User: My target is a chalcone isomerase domain-containing protein from Burkholderiaceae, possibly just one domain of it, and my binder is a nanobody.

Target: MLGFCLYKAELWSPQTPVSADTPFALVLKYERSVSGERMVSTGIDEMQRLAPRPIANDTLNAWREDMQRAFGDVSRGDELCGVYLPGRGARFYTNGTLKADVRDLAFARAFFGIWLDPNTRAPSLRRHLLGESP

Starting nanobody: EVQLVESGGRLVRTGGSLRLSCAASGRTSSIKGMGWFRQAPGKEREVVAAILWSTNEAWHADFVKGRFTISRDNAKNTVYLQMNSLKPEDTAVYYCAAKDSSRNPFEYAYWGQGTQVTVSS

Modelled complex:
Amino acid sequence: MLGFCLYKAELWSPQTPVSADTPFALVLKYERSVSGERMVSTGIDEMQRLAPRPIANDTLNAWREDMQRAFGDVSRGDELCGVYLPGRGARFYTNGTLKADVRDLAFARAFFGIWLDPNTRAPSLRRHLLGESP
Amino acid sequence: EVQLVESGGRLVRTGGSLRLSCAASGRTSSIKGMGWFRQAPGKEREVVAAILWSTNEAWHADFVKGRFTISRDNAKNTVYLQMNSLKPEDTAVYYCAAKDSSRNPFEYAYWGQGTQVTVSS
């Protein structure tokens, strides 16, 4: 799930610094086609890798279903937006249209952790998203 | 460039309501979000509310929750701040600001000149 070849990414927040208590939006503008299935499977794999403990299968199944509602196939130029809402969960938009409203805070934290966790596979992207100097 | 012009600031009494407007003009296609800030005498400028341009997702600071509402006119490049149940501590110069993806995405790149809101008695 390295974004540099697939999309350009931007993090928007009304305030800085960004934290688990701060609302923010992750905006991905895709530069290649990606299937919804691949986005969901890659996301699940990364959330599992980053988790401090194994995630229960019932939880993973629920999260997979949430992501299947949130993510369909994308083409070059499509824009995905994930909005993190502290204390609530996440909302997902494609090209400005709401696709899913996931009221699951554990999911939201794990999902955005793909980019923002210190152990992300894309540390340069993480620094860019958080406004940190190289 | 983008120009932002606020309007609607005036004197109102405690408990009153006021609506601020901010019109954006110029190269507005690169705007990613807009916000309202305020600065009272002797205090630091603080964010009041913000709205993400592509989705209209809105955020409000805790000190104005339930009283102020940011909104956007989809047909115009205009954002509003509806201010209800005003208190003397809301007295400040209110600024409109915009984030632009072609500039620094972590800072508000454009600012209006401000509009004075005064809440009396």
């Amino acid at each position: 799930m390295l974004g540099f070849c697939l999309y350009k990414a931007e993090l928007w927040s009304p305030q800085t610094p960004v934290s688990a208590d701060t609302p923010f939006a992750l905006v991905l503008k895709y530069e290649r086609s990606v299937s919804g299935e691949r986005m969901v499977s890659t996301g699940i794999d990364e959330m599992q890798r980053l988790a401090p403990r194994p995630i229960a299968n019932d939880t993973l199944n629920a999260w997979r279903e949430d992501m299947q509602r949130a993510f369909g196939d994308v083409s070059r130029g499509d824009e995905l937006c994930g909005v993190y809402l502290p204390g609530r969960g996440a909302r997902f938009y494609t090209n400005g249209t709401l696709k899913a409203d996931v009221r699951d805070l554990a999911f939201a934290r794990a999902f955005f952790g793909i980019w923002l966790d210190p152990n992300t596979r894309a540390p340069s992207l993480r620094r860019h998203l958080l406004g940190e100097s190289p | 460039e983008v120009q932002l012009v606020e309007s609607g600031g005036r004197l109102v009494r405690t408990g009153g309501s006021l609506r601020l407007s901010c019109a954006a003009s110029g190269r507005t296609s690169s705007i990613k979000g807009m916000g309202w800030f305020r600065q009272a005498p002797g205090k630091e400028r603080e964010v009041v509310a913000a709205i993400l341009w592509s989705t209209n997702e809105a955020w409000h600071a805790d000190f104005v929750k339930g009283r102020f509402t940011i909104s956007r006119d989809n047909a115009k490049n205009t954002v509003y701040l509806q201010m209800n149940s005003l208190k003397p501590e809301d007295t400040a110069v209110y600024y409109c600001a915009a984030k632009d993806s072609s500039r620094n995405p972590f800072e508000y790149a454009y600012w209006g000149q401000g509009t004075q809101v005064t809440v009396s008695s």

Where do they meet?

Expert: The site spans target strand residues W12, C81, V83, R91 and Y93, loop residues including P14 and P23, and a helix end around L130. Every structure and outcome here is a computed prediction, untested by experiment. Numbering is sequential along each chain, not an antibody scheme, and all replacements are in the binder.

User: Is W to L at position 59, with Y to M at 108, likely to hurt the interaction? In CDR2, W59 rests against target P14 and P23; in CDR3, Y108 grazes target S13 and P14.

Expert: Yes, it is predicted to hurt badly, and no reliable pose emerges. Leucine may cover the prolines less well than a broad ring, but either replacement could be responsible.

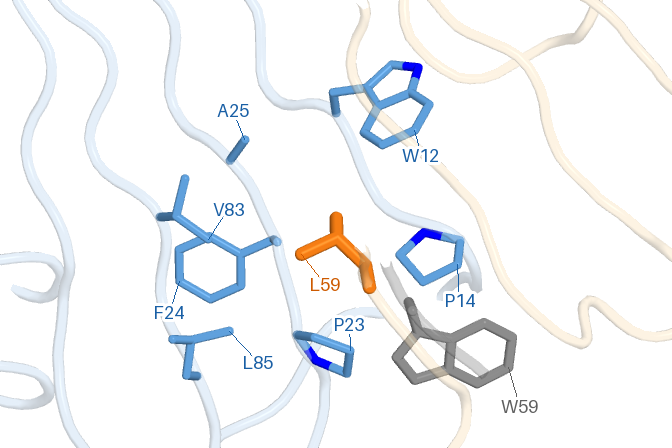
W to L at position 59 near target P14 and P23, with the old side chain gray, the new one orange and target residues blue. These views use one predicted model apiece and draw its polar contacts as dashes; the discussion ignores those that don't recur across predictions.

User: Before I order E to M at position 57 with Y to L at 108, does binding suffer? E57, in CDR2, touches target V83, salt-bridges to R91 and hydrogen-bonds to Y93; binder Y108 skims the target's P14 loop.

Expert: Yes, predicted binding suffers greatly, with no dependable placement. Methionine cannot reproduce the carboxylate's polar bonds, a plausible cause, though Y108 changes too.

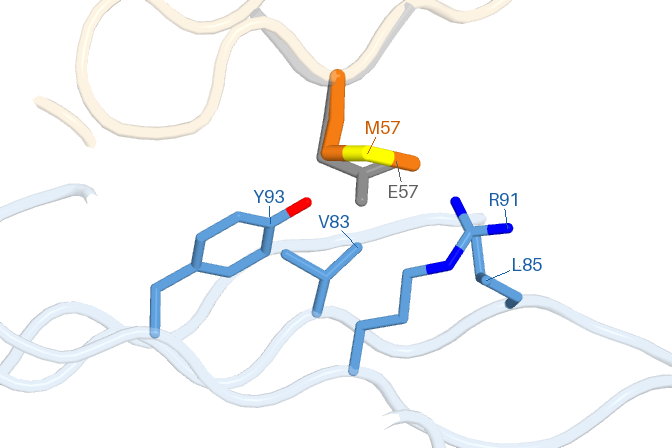
E to M at position 57, overlaid on the earlier pose beside target V83, R91 and Y93.

User: Is binding impaired by K to A at position 99 with E to S at 107, both in CDR3? K99 lies against target W12 and hydrogen-bonds to the S13 backbone; binder E107 has no steady contact.

Expert: No, predicted binding is enhanced, and both replacements enter the running best. A99 only brushes target W12, and binder F106 leaves target L130, but binder N104 gains hydrogen bonds to target H128 and the L11 and G131 backbones. Shedding long, charged side chains may let CDR3 resettle, though neither replacement is tested alone.

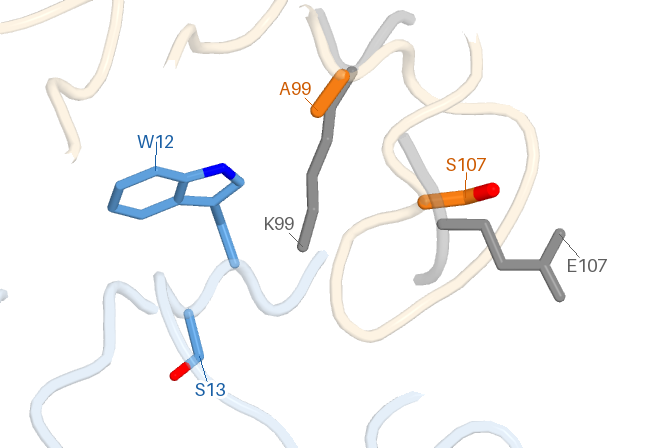
K to A at position 99 and E to S at 107, with target W12 and S13.

User: Would I to G at position 51 with P to L at 105 hurt? I51, in CDR2, grazes target W12; P105, in CDR3, nestles against target L11, V18 and L130.

Expert: Yes, this candidate is predicted to bind less well than the running best. L105 trades target V18 for T16, binder N104 loses its bonds to target L11 and G131, and binder W59 leaves target Q15. Proline may brace the loop, while glycine could also loosen CDR2.

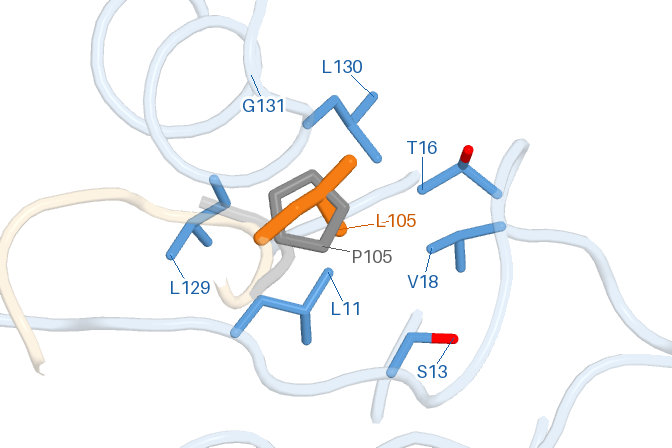
P to L at position 105, among target L11, T16, V18 and L130.

User: Before I order W to Y at position 59 with P to L at 105, does that cost binding? W59 covers target P14, Q15 and P23; binder P105 meets target L11, V18 and L130.

Expert: Yes, modelled binding suffers. Y59 keeps both target prolines and hydrogen-bonds to Q15, but L105 retains only target L11. Binder N104 loses the same bonds as in the previous candidate, which points toward the shared loss of proline.

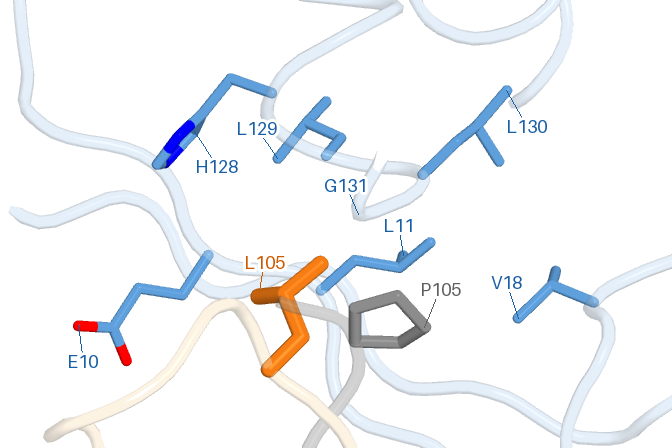
P to L at position 105, with target L11, V18, L130 and G131.

User: Is binding impaired by S to N at position 101 with N to W at 104? In CDR3, S101 brushes target E10, while N104 touches target E10 and L129 and bonds to L11, H128 and G131.

Expert: Yes, severely in the prediction, which finds no trustworthy pose. Tryptophan is perhaps too bulky for this hydrogen-bonding niche, although position 101 may contribute.

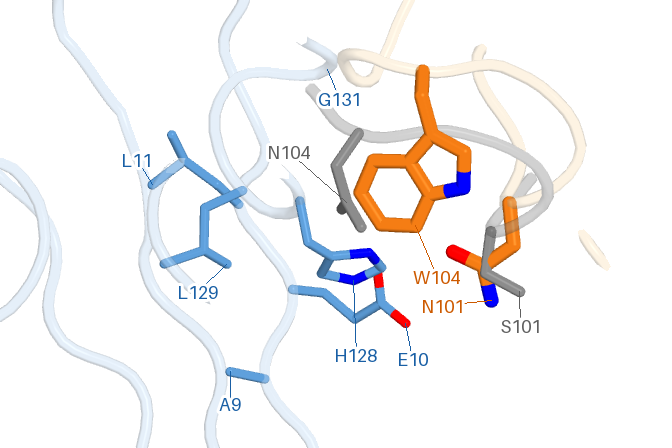
N to W at position 104 and S to N at 101, near target E10, L11 and H128.

User: Is N to S at position 104 with F to W at 106 likely to hurt? N104 bonds to target L11, H128 and G131; its CDR3 neighbour F106 leans on target W12 and pairs backbones with L11.

Expert: No, it is expected to help, and both replacements join the running best. S104 hydrogen-bonds to the target backbone at L11, L129 and G131. W106 keeps the old contacts and adds target E10 and V27. A compact hydroxyl may fit the backbone closely while the larger ring covers more strand surface; the credit cannot be divided.

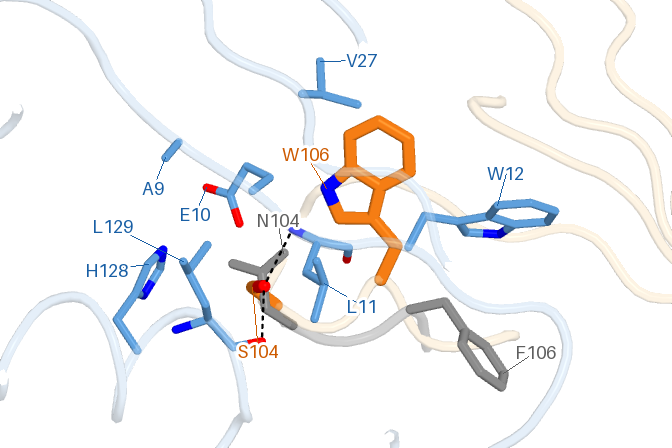
N to S at position 104 and F to W at 106, with target E10, L11, W12, V27 and L129.

User: Before I to F at position 51 and S to G at 104 go on the order sheet, do they hurt? I51 skims target W12; binder S104 touches target H128 and bonds to L11, L129 and G131.

Expert: Yes, computed binding falls sharply. F51 still hardly reaches target W12, G104 makes no lasting contact, and binder W106 loses target E10 and V27. Removing the hydroxyl and adding flexibility probably unmoors CDR3, though F51 may matter too.

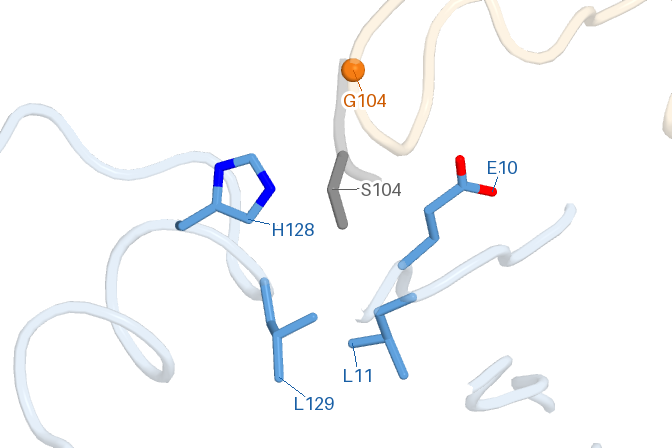
S to G at position 104, near target L11, H128 and L129.

User: Is binding impaired by L to F at position 52 with S to Y at 104? L52, in CDR2, sits against target W12, and binder S104 bonds to the target backbone.

Expert: Yes, it is predicted to be much weaker. F52 additionally reaches target P14, F24 and A25, but Y104 rests on target E10 and H128 without serine's hydrogen bonds, and binder P105 leaves target L130. Extra nonpolar contact apparently cannot make up for a disturbed CDR3.

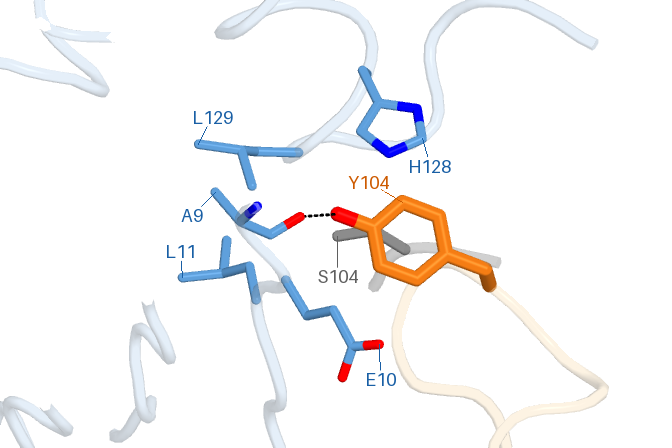
S to Y at position 104, beside target E10, L11 and H128.

User: Would I to L at position 51 with A to W at 99 hurt the interaction? Both old residues only graze target W12.

Expert: Yes, a great deal in the prediction, and the nanobody finds no convincing placement. Position 99 may have little room, consistent with the earlier gain when alanine replaces lysine, but neither candidate isolates it.

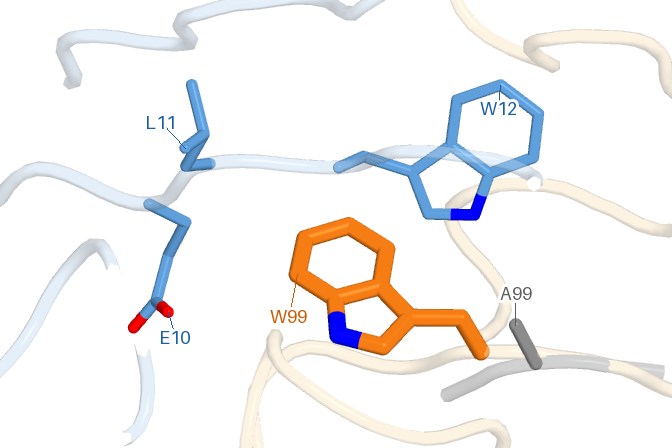
A to W at position 99, with target E10, L11 and W12.

User: Before I order L to W at position 52 with R to Y at 103, does binding suffer? L52 presses on target W12; R103, in CDR3, brushes target E10.

Expert: Yes, expected binding drops steeply. Without a credible pose, contacts cannot explain why; crowding against target W12 is one possibility.

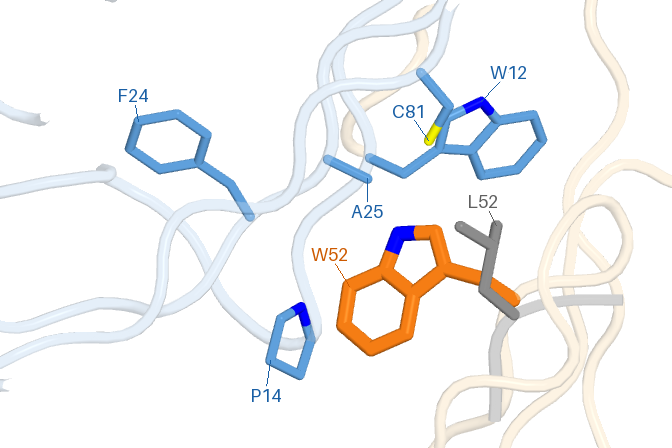
L to W at position 52, near target W12, F24 and A25.

User: Is binding impaired by L to V at position 52 with E to I at 57? L52 contacts target W12, while binder E57 engages target V83, R91 and Y93.

Expert: Yes, heavily in the prediction, leaving the pose uncertain. Isoleucine, like methionine earlier, offers target R91 no opposite charge, which suggests the salt bridge matters. Valine may also fall short of target W12.

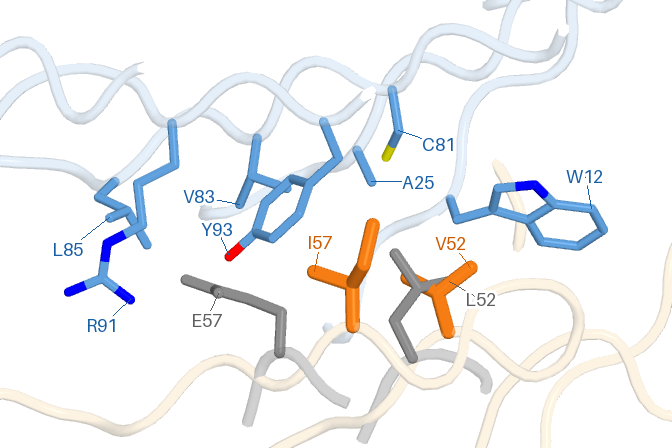
E to I at position 57 and L to V at 52, with target W12, V83, R91 and Y93.

User: Is W to N at position 106 with Y to Q at 108 likely to hurt? W106 covers target E10, W12 and V27 and bonds to L11; binder Y108 now rests on target P14.

Expert: Yes, it is expected to hurt greatly, and no reliable pose remains. Small amides probably cannot replace the surface that these rings bury, though their separate roles are unresolved.

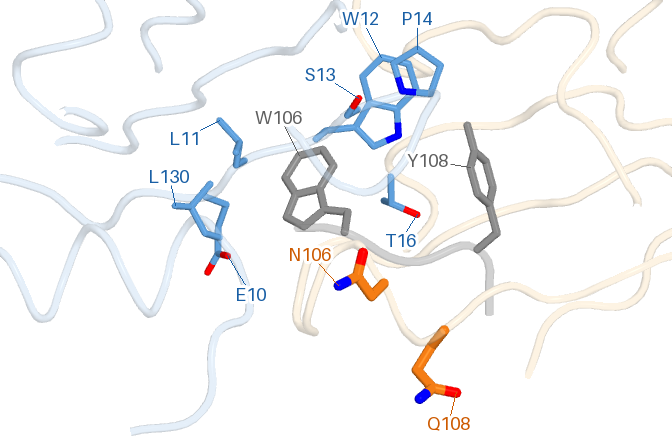
W to N at position 106 and Y to Q at 108, overlaid on the earlier pose near target E10, W12 and P14.

User: Before I order S to A at position 54 with S to R at 104, is there a binding cost? S54, in CDR2, skims target E79 and G96; binder S104 bonds to target L11, L129 and G131.

Expert: Yes, a large predicted one. A54 keeps the same faint contacts, while R104 holds only target G131. Despite some new contacts elsewhere, binder W106 loses target E10 and its backbone bond to L11. Arginine's length plausibly displaces the loop from the strand.

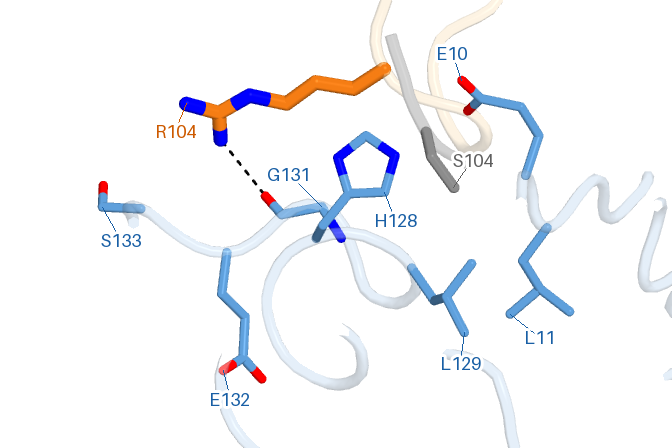
S to R at position 104, with target L11, H128, L129 and G131.

User: Is binding impaired by G to A at position 33 with W to Y at 106? G33, in CDR1, has no stable contact; W106 touches target E10, W12 and V27 and pairs backbones with L11.

Expert: Not at all; modelled binding improves, and the running best takes both replacements. A33 reaches target W12. Y106 gives up target V27 but keeps the rest and adds a hydrogen bond to E10. The methyl may fill a gap, and the phenol seems suited to an acidic neighbour; either could drive the gain.

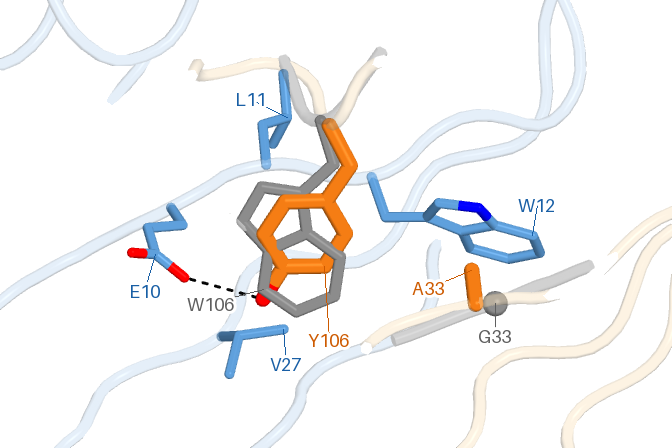
W to Y at position 106 and G to A at 33, with target E10, L11, W12 and V27.

User: Would I to W at position 51 with Y to W at 108 hurt? Both old residues now lightly touch target W12.

Expert: Yes, the predicted harm is severe, with no dependable pose. Such faint contacts do not explain the loss; the larger rings might disturb the nanobody's own packing.

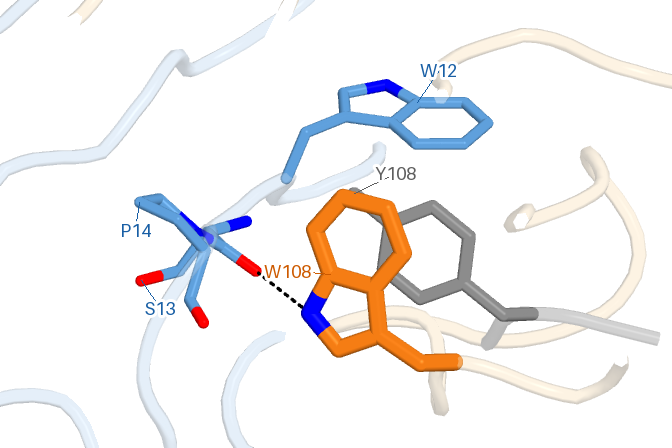
Y to W at position 108, near target W12, S13 and P14.

User: Before I order A to F at position 50 with Y to F at 106, does binding suffer? A50, in CDR2, abuts target W12; binder Y106 touches target W12 and bonds to E10 and L11.

Expert: Yes, predicted binding suffers greatly, and the pose changes. F50 meets target P23 and L85, while F106 lies among target W12, P14, P23, V83 and their neighbours. Since earlier designs accommodate F106, crowding at position 50 seems the likelier cause, though the lost hydroxyl may contribute.

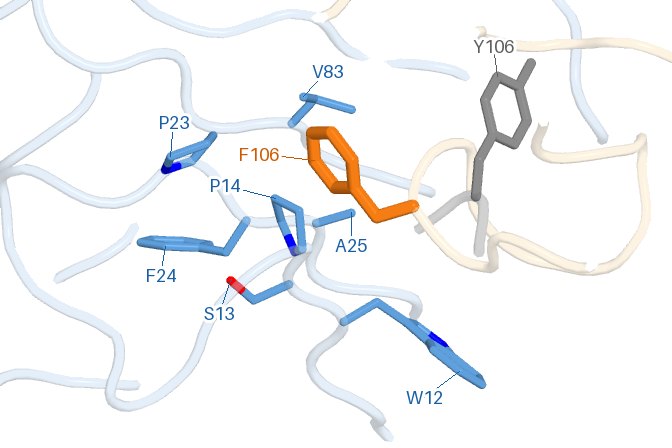
Y to F at position 106, with the old binder overlaid on the new pose near target W12, P14, P23 and V83.

User: Which design comes out best overall?

Expert: The one carrying G to A at position 33, K to A at 99, N to S at 104, F to Y at 106 and E to S at 107. It is predicted to bind far better than the start, with a confidently modelled interface.

Its sequence: EVQLVESGGRLVRTGGSLRLSCAASGRTSSIKAMGWFRQAPGKEREVVAAILWSTNEAWHADFVKGRFTISRDNAKNTVYLQMNSLKPEDTAVYYCAAADSSRSPYSYAYWGQGTQVTVSS

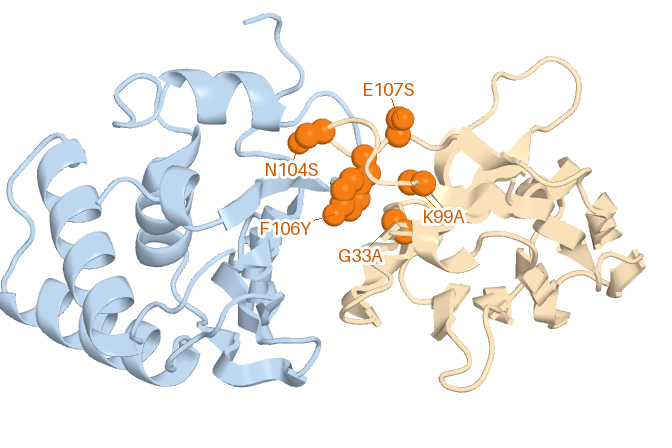
The whole final complex, with the target pale blue, the binder pale orange and side chains that differ from the start as orange spheres.

User: What does this target want from a binder?

Expert: The predictions favor modest nonpolar side chains around target W12, supplied by binder A33, A50 and L52. Nearby, they favor an acid at binder position 57 for target R91 and Y93, and a broad ring at 59 over target P14 and P23. Binder T55 meets target C81 and Y93 but is never varied.

In CDR3, they favor a small residue at 99, a small hydrogen-bonding one at 104 facing the target backbone, proline at 105 against target L11 and L130, and an aromatic at 106, where tyrosine can also bond to target E10.

Because replacements come in pairs, individual preferences remain inferences. With that caution, the predictions argue against bulk at 50, 52 or 99, shortening L52, nonpolar residues at 57, glycine or large side chains at 104, and giving up binder I51, P105 or Y108.